# Tuning a nanobody against an AlpA family regulator

A histidine sits on a helix of the target, between a tryptophan and a patch of acidic side chains. This is the site our nanobody faces on an AlpA family phage regulatory protein from Chromatiaceae.

Target sequence: MHTPATPRRYLRERALAEHLSVHRSTLRRWVARGLMPAPIRLGLRTVVWDAEEIEHWQAARAAAPRGQPE

Starting nanobody: QVQLVESGGGSVQAGGSLRLSCVASGDTYAIRTMGWFRQAPGKEREGVAALNTRDGDTYYADSVKGRFTVSLDNAKNTVYLQMNSLKPEDTALYYCAAGFGNVGDSYTEEQVGYWGQGTQVTVSA

Co-folded model of the target and the binder:
Amino acid sequence: MHTPATPRRYLRERALAEHLSVHRSTLRRWVARGLMPAPIRLGLRTVVWDAEEIEHWQAARAAAPRGQPE
Amino acid sequence: QVQLVESGGGSVQAGGSLRLSCVASGDTYAIRTMGWFRQAPGKEREGVAALNTRDGDTYYADSVKGRFTVSLDNAKNTVYLQMNSLKPEDTALYYCAAGFGNVGDSYTEEQVGYWGQGTQVTVSA
Repeated sequence: MHTPATPRRYLRERALAEHLSVHRSTLRRWVARGLMPAPIRLGLRTVVWDAEEIEHWQAARAAAPRGQPE
Repeated sequence: QVQLVESGGGSVQAGGSLRLSCVASGDTYAIRTMGWFRQAPGKEREGVAALNTRDGDTYYADSVKGRFTVSLDNAKNTVYLQMNSLKPEDTALYYCAAGFGNVGDSYTEEQVGYWGQGTQVTVSA
């Protein structure tokens, strides 16, 4: 019995920045500092984030003791 | 929610070896880094070693390079720290740590989303 996998949803940088209400430079800084899920490179100029990874990360941040990313 | 449970700590003579284990359980989907911090008495907690779970890249503090090896068993969600050629200055409480981003050329507490309870390593002269 084979159950079809749910298609992965991806977010490009602009969409993710809008989703999180931050500037794209903040995303780049957070990635560089290891504070959020790293993007996936799909091609030479195409980087995306796994939307489910972002959801898990956001949920974990909401449940954590109050520490603030920059 | 992720739980991290360390084991393998203990006492050993200088020059000896120990292997620490840390099992991650719960919702580990977004975990991208697993690694180890340590805190010696009277000192700040410092990053020791870490592994990026996706591509296997590693980080080591200069003080442990060549002596410590971090590895991961993905099937068991378990990270290991093999500690060889132990020195008294390695005496510390060792914490397993898990994070959401990749480790680069430094490994700091701001990158940690979940902490273990710690396991004591004591190295006698």

Every structure and binding effect here is computed, and none is an experimental measurement. Numbering runs sequentially along each chain, without an antibody scheme, and residues belong to the nanobody unless marked as the target's. Each design is compared with the template, the best design so far, beginning with the starting nanobody.

## Gln111→Asn

Gln111 in CDR3 hydrogen-bonds to the backbone of target Arg33. If we shorten it to Asn, do we lose affinity?

Prediction: Yes, modelled affinity falls. No reliable pose emerges; in this template, the shorter amide may struggle to reach the backbone.

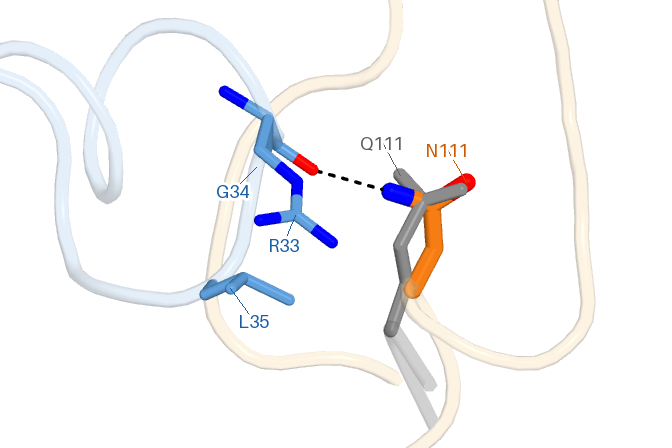
Gln111→Asn near target Arg33, Gly34 and Leu35, with the old side chain gray, the new one orange and target residues blue. Here and below, any dashes link polar atoms that lie close in one sampled model; the text follows the consensus of the predictions, so the two can differ.

## Asp55→Ser

Asp55 in CDR2 has no stable target contact. What happens to binding with Ser here?

Prediction: It likely stays put. Ser finds no partner either, and the template keeps Asp.

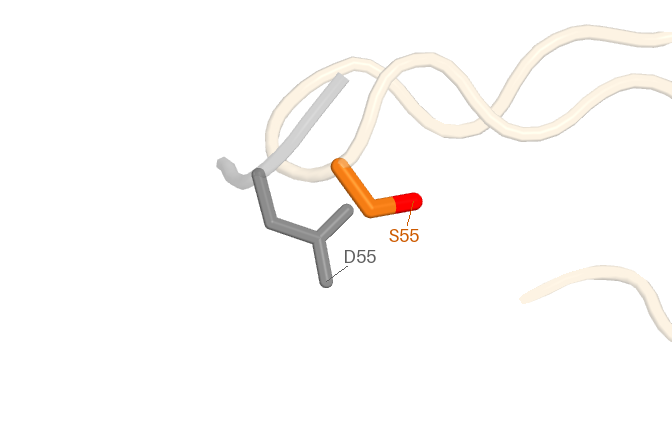
Asp55→Ser, with no target residue close enough to draw.

## Asp105→Lys

Asp105 in CDR3 makes no lasting contact. Is reversing its charge bad news for binding?

Prediction: No, the computed effect is neutral, so the template stands. Lys also lacks a partner, although Tyr114 now rests against target Ala60.

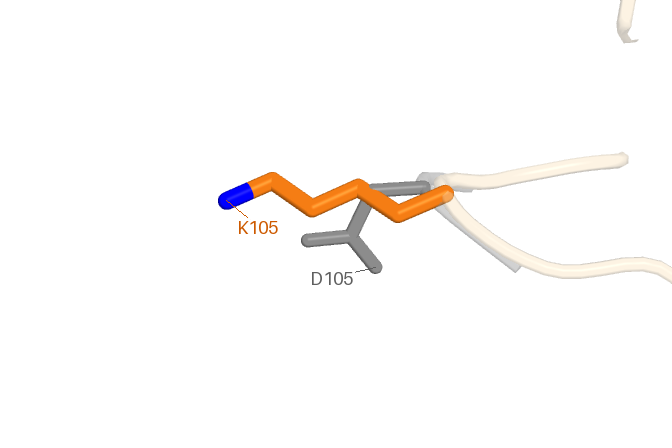
Asp105→Lys, with no target residue nearby.

## Gln111→Asp

So if we replace Gln111, bonded to the target's Arg33 backbone, with Asp, does binding go down?

Prediction: Yes, it is expected to drop sharply, with no dependable pose. Charged Asp cannot donate a hydrogen bond and probably suits backbone carbonyls poorly.

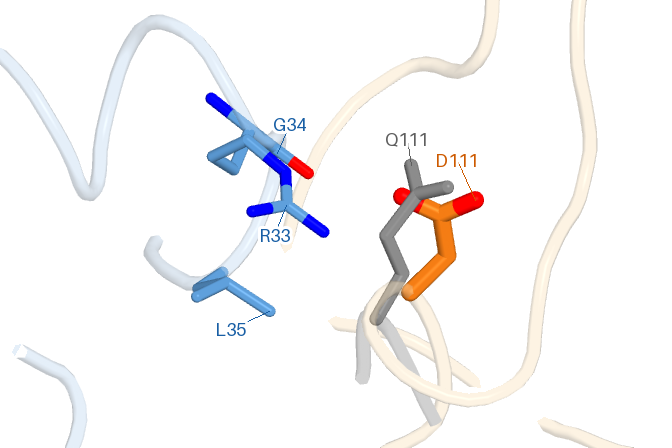
Gln111→Asp beside target Arg33, Gly34 and Leu35.

## Ala30→Gly + Asn102→Ile + Glu110→Gln + Gln111→Asn

Ala30 in CDR1 lies against target His56. In CDR3, Asn102 grazes target Gly34 and Ala38, Glu110 salt-bridges target Arg33 and leans on target Leu35, and Gln111 holds its backbone bond. If we change all four, do we lose affinity?

Prediction: No, we gain predicted affinity, and this becomes the template.

Ile102 settles against target Ala38, and Asn111 hydrogen-bonds to the backbone of target Arg33 and Gly34. Gly30 only brushes target Glu53, while Gln110 gives up the salt bridge and skims target Leu35, Pro69 and Glu70. Tyr29, Phe100 and Tyr114 gain packing against target Asp50, His56 and Ala60, respectively, but Arg32 loses its bond to the target's Ala38 backbone.

Better nonpolar packing may outweigh the losses, though no single mutation can take the credit. Asn111, unfavorable alone, appears to depend on its context.

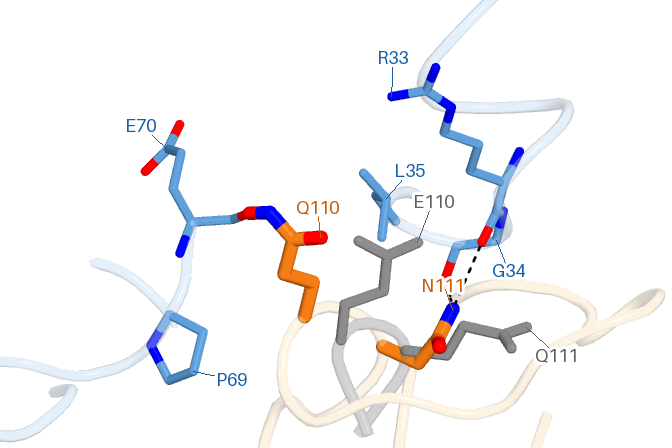
Gln111→Asn + Glu110→Gln near target Arg33, Gly34, Leu35, Pro69 and Glu70.

## Arg32→Asn

Arg32 in CDR1 now only grazes target Ala38. What happens to binding in the Asn variant?

Prediction: It likely goes far down, and the nanobody cannot be placed reliably. So faint a contact does not explain the loss; perhaps Arg's positive charge complements nearby target Glu53.

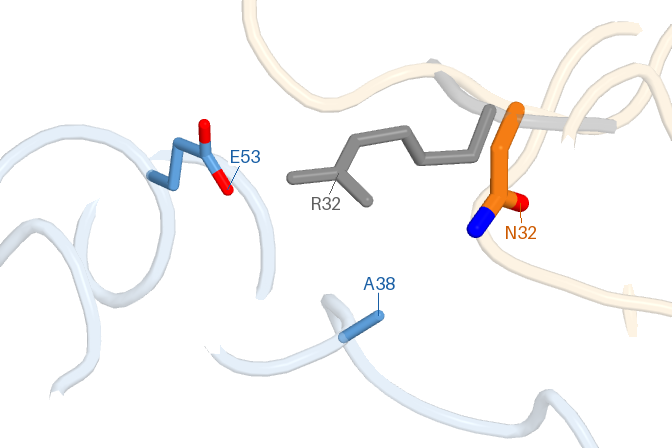
Arg32→Asn with target Ala38 and Glu53.

## Asp27→Phe + Arg54→Val + Gly101→Glu + Asn111→Pro

Asp27 hydrogen-bonds to target His56, Arg54 salt-bridges target Glu53, Gly101 skims target Gly34 and Met36, and Asn111 bonds to the target backbone. Is replacing them together bad news for binding?

Prediction: Yes, modelled binding suffers badly, leaving no trustworthy pose. Phe, Val and Pro cannot supply those polar bonds, and Glu may crowd the interface, but the effects cannot be separated.

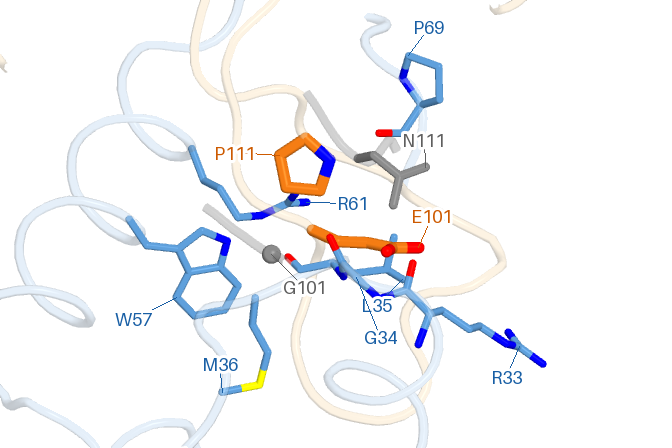
Gly101→Glu + Asn111→Pro laid onto the template's pose, near target Arg33, Gly34, Met36 and Trp57.

## Tyr29→Gln

Tyr29 in CDR1 hydrogen-bonds to target Arg8 and Asp50 and lies across target Asp50, Glu52, Glu53 and His56. So if we introduce Gln, does binding go down?

Prediction: Yes, computed binding drops steeply, and the pose is uncertain. Gln can form hydrogen bonds but probably cannot replace the ring's broad, rigid surface.

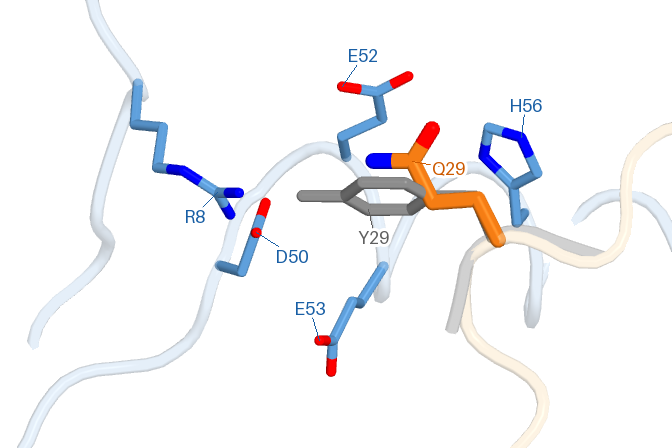
Tyr29→Gln among target Arg8, Asp50, Glu52, Glu53 and His56.

## Asp27→Ser

Asp27 in CDR1 presses against target His56 and hydrogen-bonds to it. If we make it Ser, do we lose affinity?

Prediction: Yes, expected affinity falls. Ser hardly reaches the histidine and the bond disappears, suggesting that Asp's longer, charged side chain is the better partner.

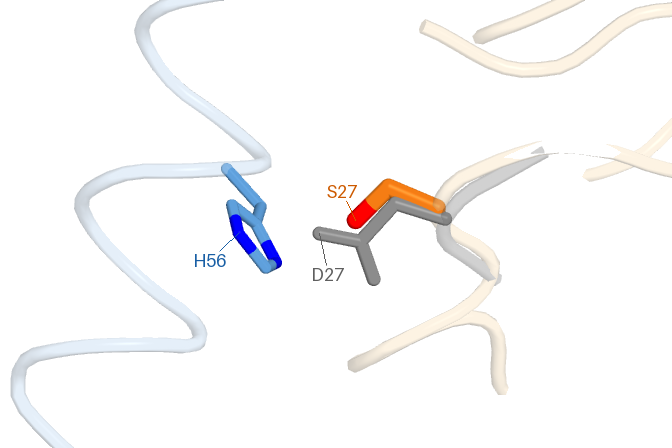
Asp27→Ser beside target His56.

## Tyr29→Asp + Phe100→Met + Glu109→Phe + Gln110→Trp

Tyr29 covers the target's acidic patch, and Phe100 nestles among target Pro37, His56, Trp57 and Ala60. Glu109 has no regular partner, and Gln110 skims target Leu35, Pro69 and Glu70. What happens to binding in this variant?

Prediction: It likely falls a long way, with no credible pose. Both aromatic contacts are removed and Asp29 would face like charges, either of which could contribute.

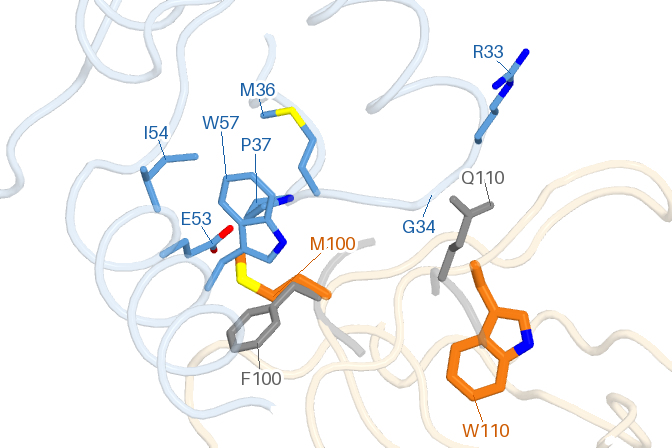
Phe100→Met + Gln110→Trp laid onto the template's pose, near target Arg33, Pro37, Glu53 and Trp57.

## Asp105→Lys

In the current template, Asp105 still has no stable contact. Is Lys bad news for binding in this setting?

Prediction: No, good news: predicted binding rises, and Lys105 joins the template. It makes no lasting contact, so the contacts do not explain why a previously neutral mutation now helps.

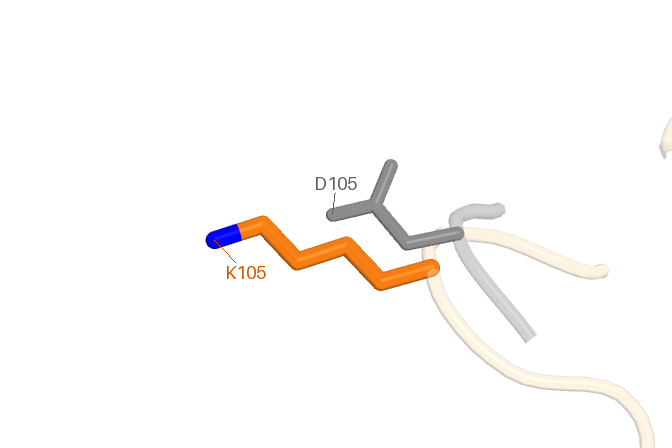
Asp105→Lys, with no target residue within drawing range.

## Phe100→Thr

Phe100 in CDR3 sits against target Pro37, His56, Trp57 and Ala60. So if we introduce Thr, does binding go down?

Prediction: Yes, it is expected to drop heavily, and no clear pose forms. Small, polar Thr probably leaves this largely nonpolar hollow unfilled.

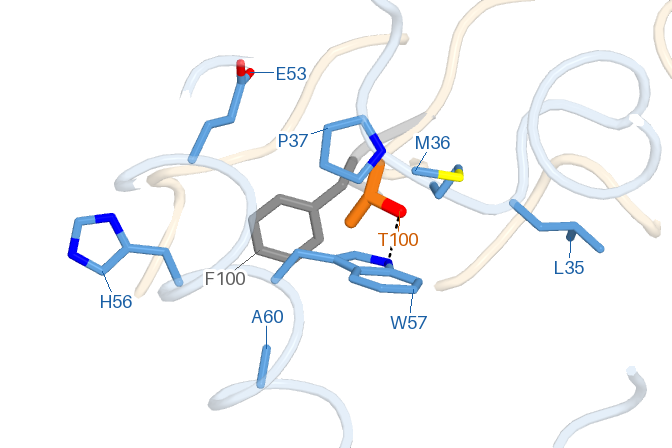
Phe100→Thr among target Pro37, His56, Trp57 and Ala60.

## Asn52→Asp

Asn52 in CDR2 has no persistent target contact. If we make it Asp, do we lose affinity?

Prediction: No, we gain modelled affinity, and Asp52 enters the template. It has no target partner either, so the cause is unclear and may be an indirect effect on loop shape.

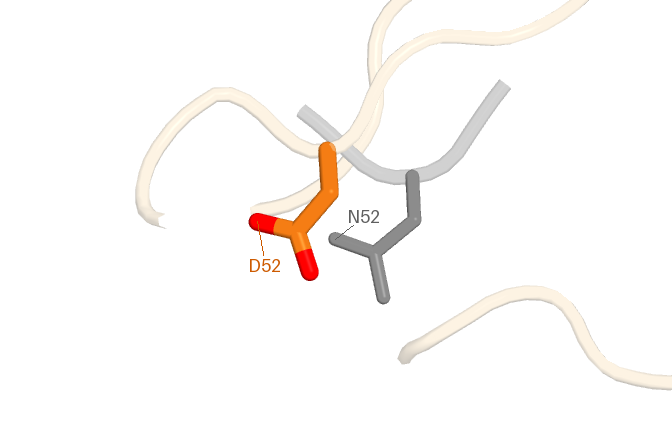
Asn52→Asp, with no target residue close by.

## Asp27→Tyr + Gly30→Ser + Phe100→Leu + Asn111→Ser

Asp27 bonds to target His56, Gly30 brushes target Glu53, Phe100 fills the hollow, and Asn111 bonds to the target backbone. What happens to binding when all four change?

Prediction: It likely plunges, and the placement is unreliable. Several contacts are disturbed at once, so none can be blamed alone.

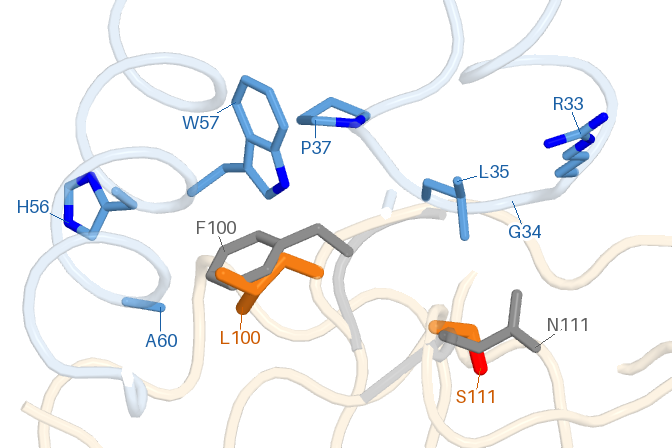
Phe100→Leu + Asn111→Ser laid onto the template's pose, near target Arg33, Gly34, Pro37, His56 and Trp57.

## Thr33→Ser + Lys105→Gly + Gln110→Glu + Asn111→Gln

Thr33 and Lys105 lack stable contacts, Gln110 grazes target Leu35 and Glu70, and Asn111 bonds to the backbone of target Arg33 and Gly34. Is this combination bad news for binding?

Prediction: No, the computed effect is neutral, and the template stands. Ser33 and Gly105 find no partners, Glu110 brushes target Leu35 without regaining its salt bridge, and Gln111 only skims target Arg33 through Leu35. The backbone bonds may be dispensable here, or other changes may offset their loss.

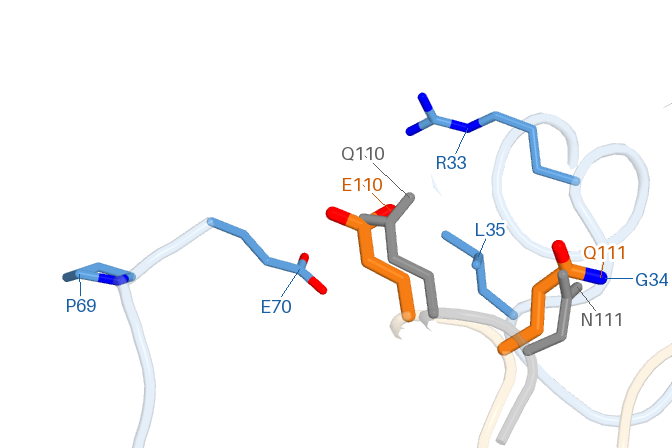
Asn111→Gln + Gln110→Glu near target Arg33, Gly34, Leu35, Pro69 and Glu70.

## Asp55→Ser

Asp55 remains without a target partner. So if we introduce Ser in this template, does binding go down?

Prediction: No, modelled binding holds steady, and Asp stays. Ser makes no lasting contact, although Tyr29 picks up packing against target His2.

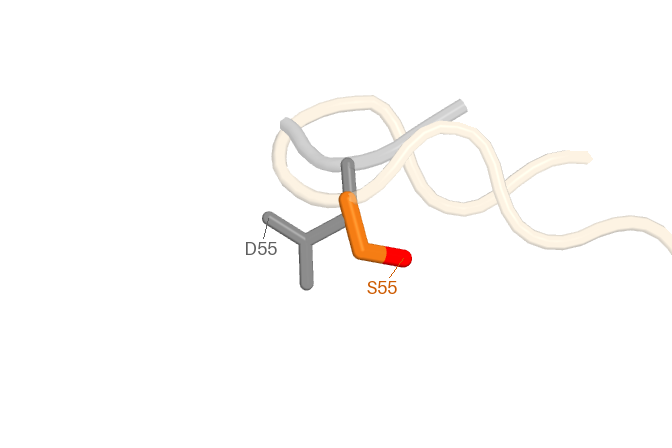
Asp55→Ser, with no target residue near enough to show.

## Asp57→Ser

Asp57 in CDR2 also lacks a stable contact. If we make it Ser, do we lose affinity?

Prediction: No, expected affinity is kept, probably because neither side chain engages the target. The template is unchanged.

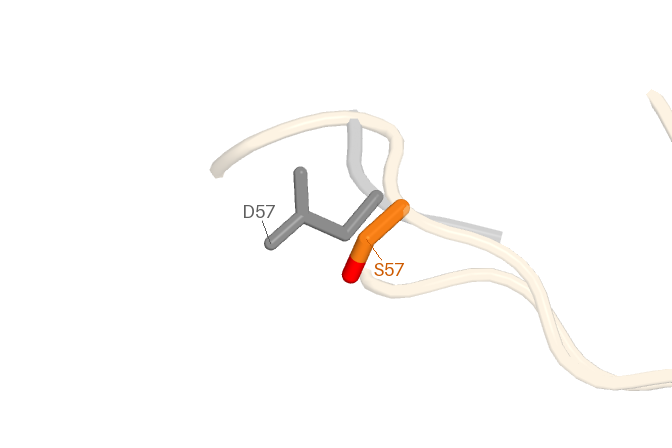
Asp57→Ser, with no target residue in range.

## Tyr29→Ser + Arg54→His + Phe100→Met + Gly113→Glu

Tyr29 spans the acidic patch, Arg54 pairs with target Glu53, Phe100 occupies the hollow, and Gly113 grazes target Ala60. What happens to binding in this variant?

Prediction: It likely goes far down, without a convincing pose. Losing the Tyr and Phe rings along with Arg's charge is a plausible cause, though their shares are unknown.

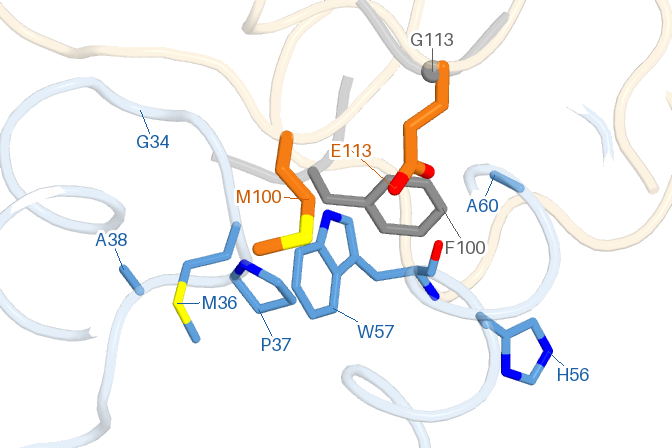
Phe100→Met + Gly113→Glu laid onto the template's pose, near target Pro37, His56, Trp57 and Ala60.

## Phe100→Trp

Phe100 contacts target Pro37, His56, Trp57 and Ala60. Is a larger aromatic side chain bad news for binding?

Prediction: Yes, computed binding suffers severely, and no pose is dependable. Since Thr is also disfavored, the hollow probably selects for size and shape as well as nonpolar character.

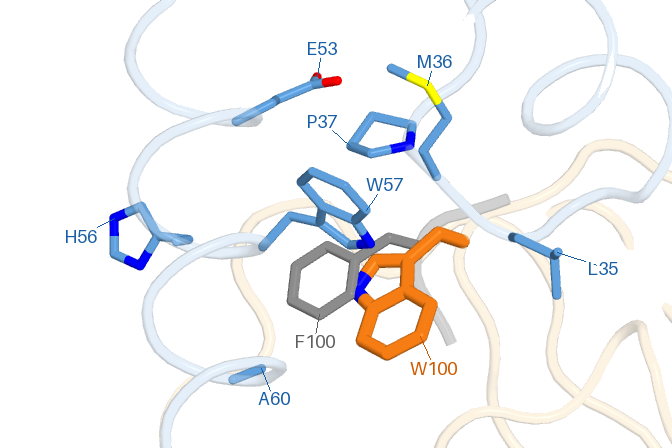
Phe100→Trp among target Pro37, His56, Trp57 and Ala60.

## Ala30→Gly + Asn52→Asp + Asn102→Ile + Asp105→Lys + Glu110→Gln + Gln111→Asn

The best design overall carries these six mutations. It is predicted to bind far better than the starting nanobody, with moderate confidence in the modelled interface.

Final sequence: QVQLVESGGGSVQAGGSLRLSCVASGDTYGIRTMGWFRQAPGKEREGVAALDTRDGDTYYADSVKGRFTVSLDNAKNTVYLQMNSLKPEDTALYYCAAGFGIVGKSYTEQNVGYWGQGTQVTVSA

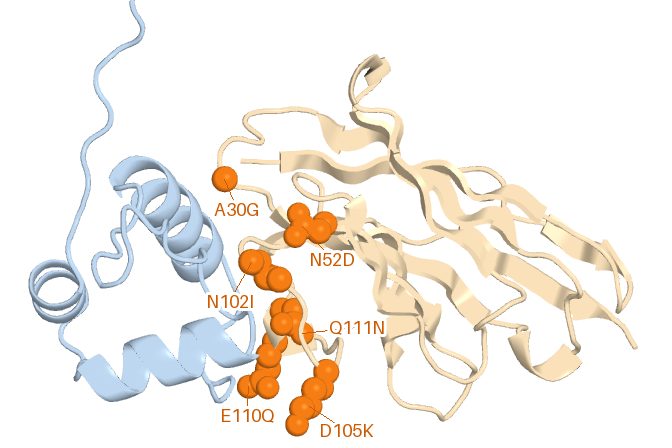
The final complex, with the target pale blue, the nanobody pale orange and side chains that differ from the start as orange spheres.

For this target, the predictions favor aromatic anchors around its His56: Tyr29 across the acidic patch, hydrogen-bonded to target Asp50, and Phe100 in the hollow by target Pro37, Trp57 and Ala60. They also favor Asp27 as the histidine's hydrogen-bond partner, and Arg32 despite its faint contact.

The supporting contacts are less firmly established. Arg54 offers a positive charge to target Glu53, Ile102 and Tyr114 cover target Ala38 and Ala60, and an amide at 111 suits the backbone of target Arg33 and Gly34, with Asn or Gln depending on context. The nanobody's Asp52 and Lys105 help predicted binding without stable contacts, while its positions 55 and 57 tolerate Ser.

The predictions argue against an acid at 111, shortening Asp27 or Arg32, removing the Tyr29 ring, or replacing Phe100 with something much smaller or larger.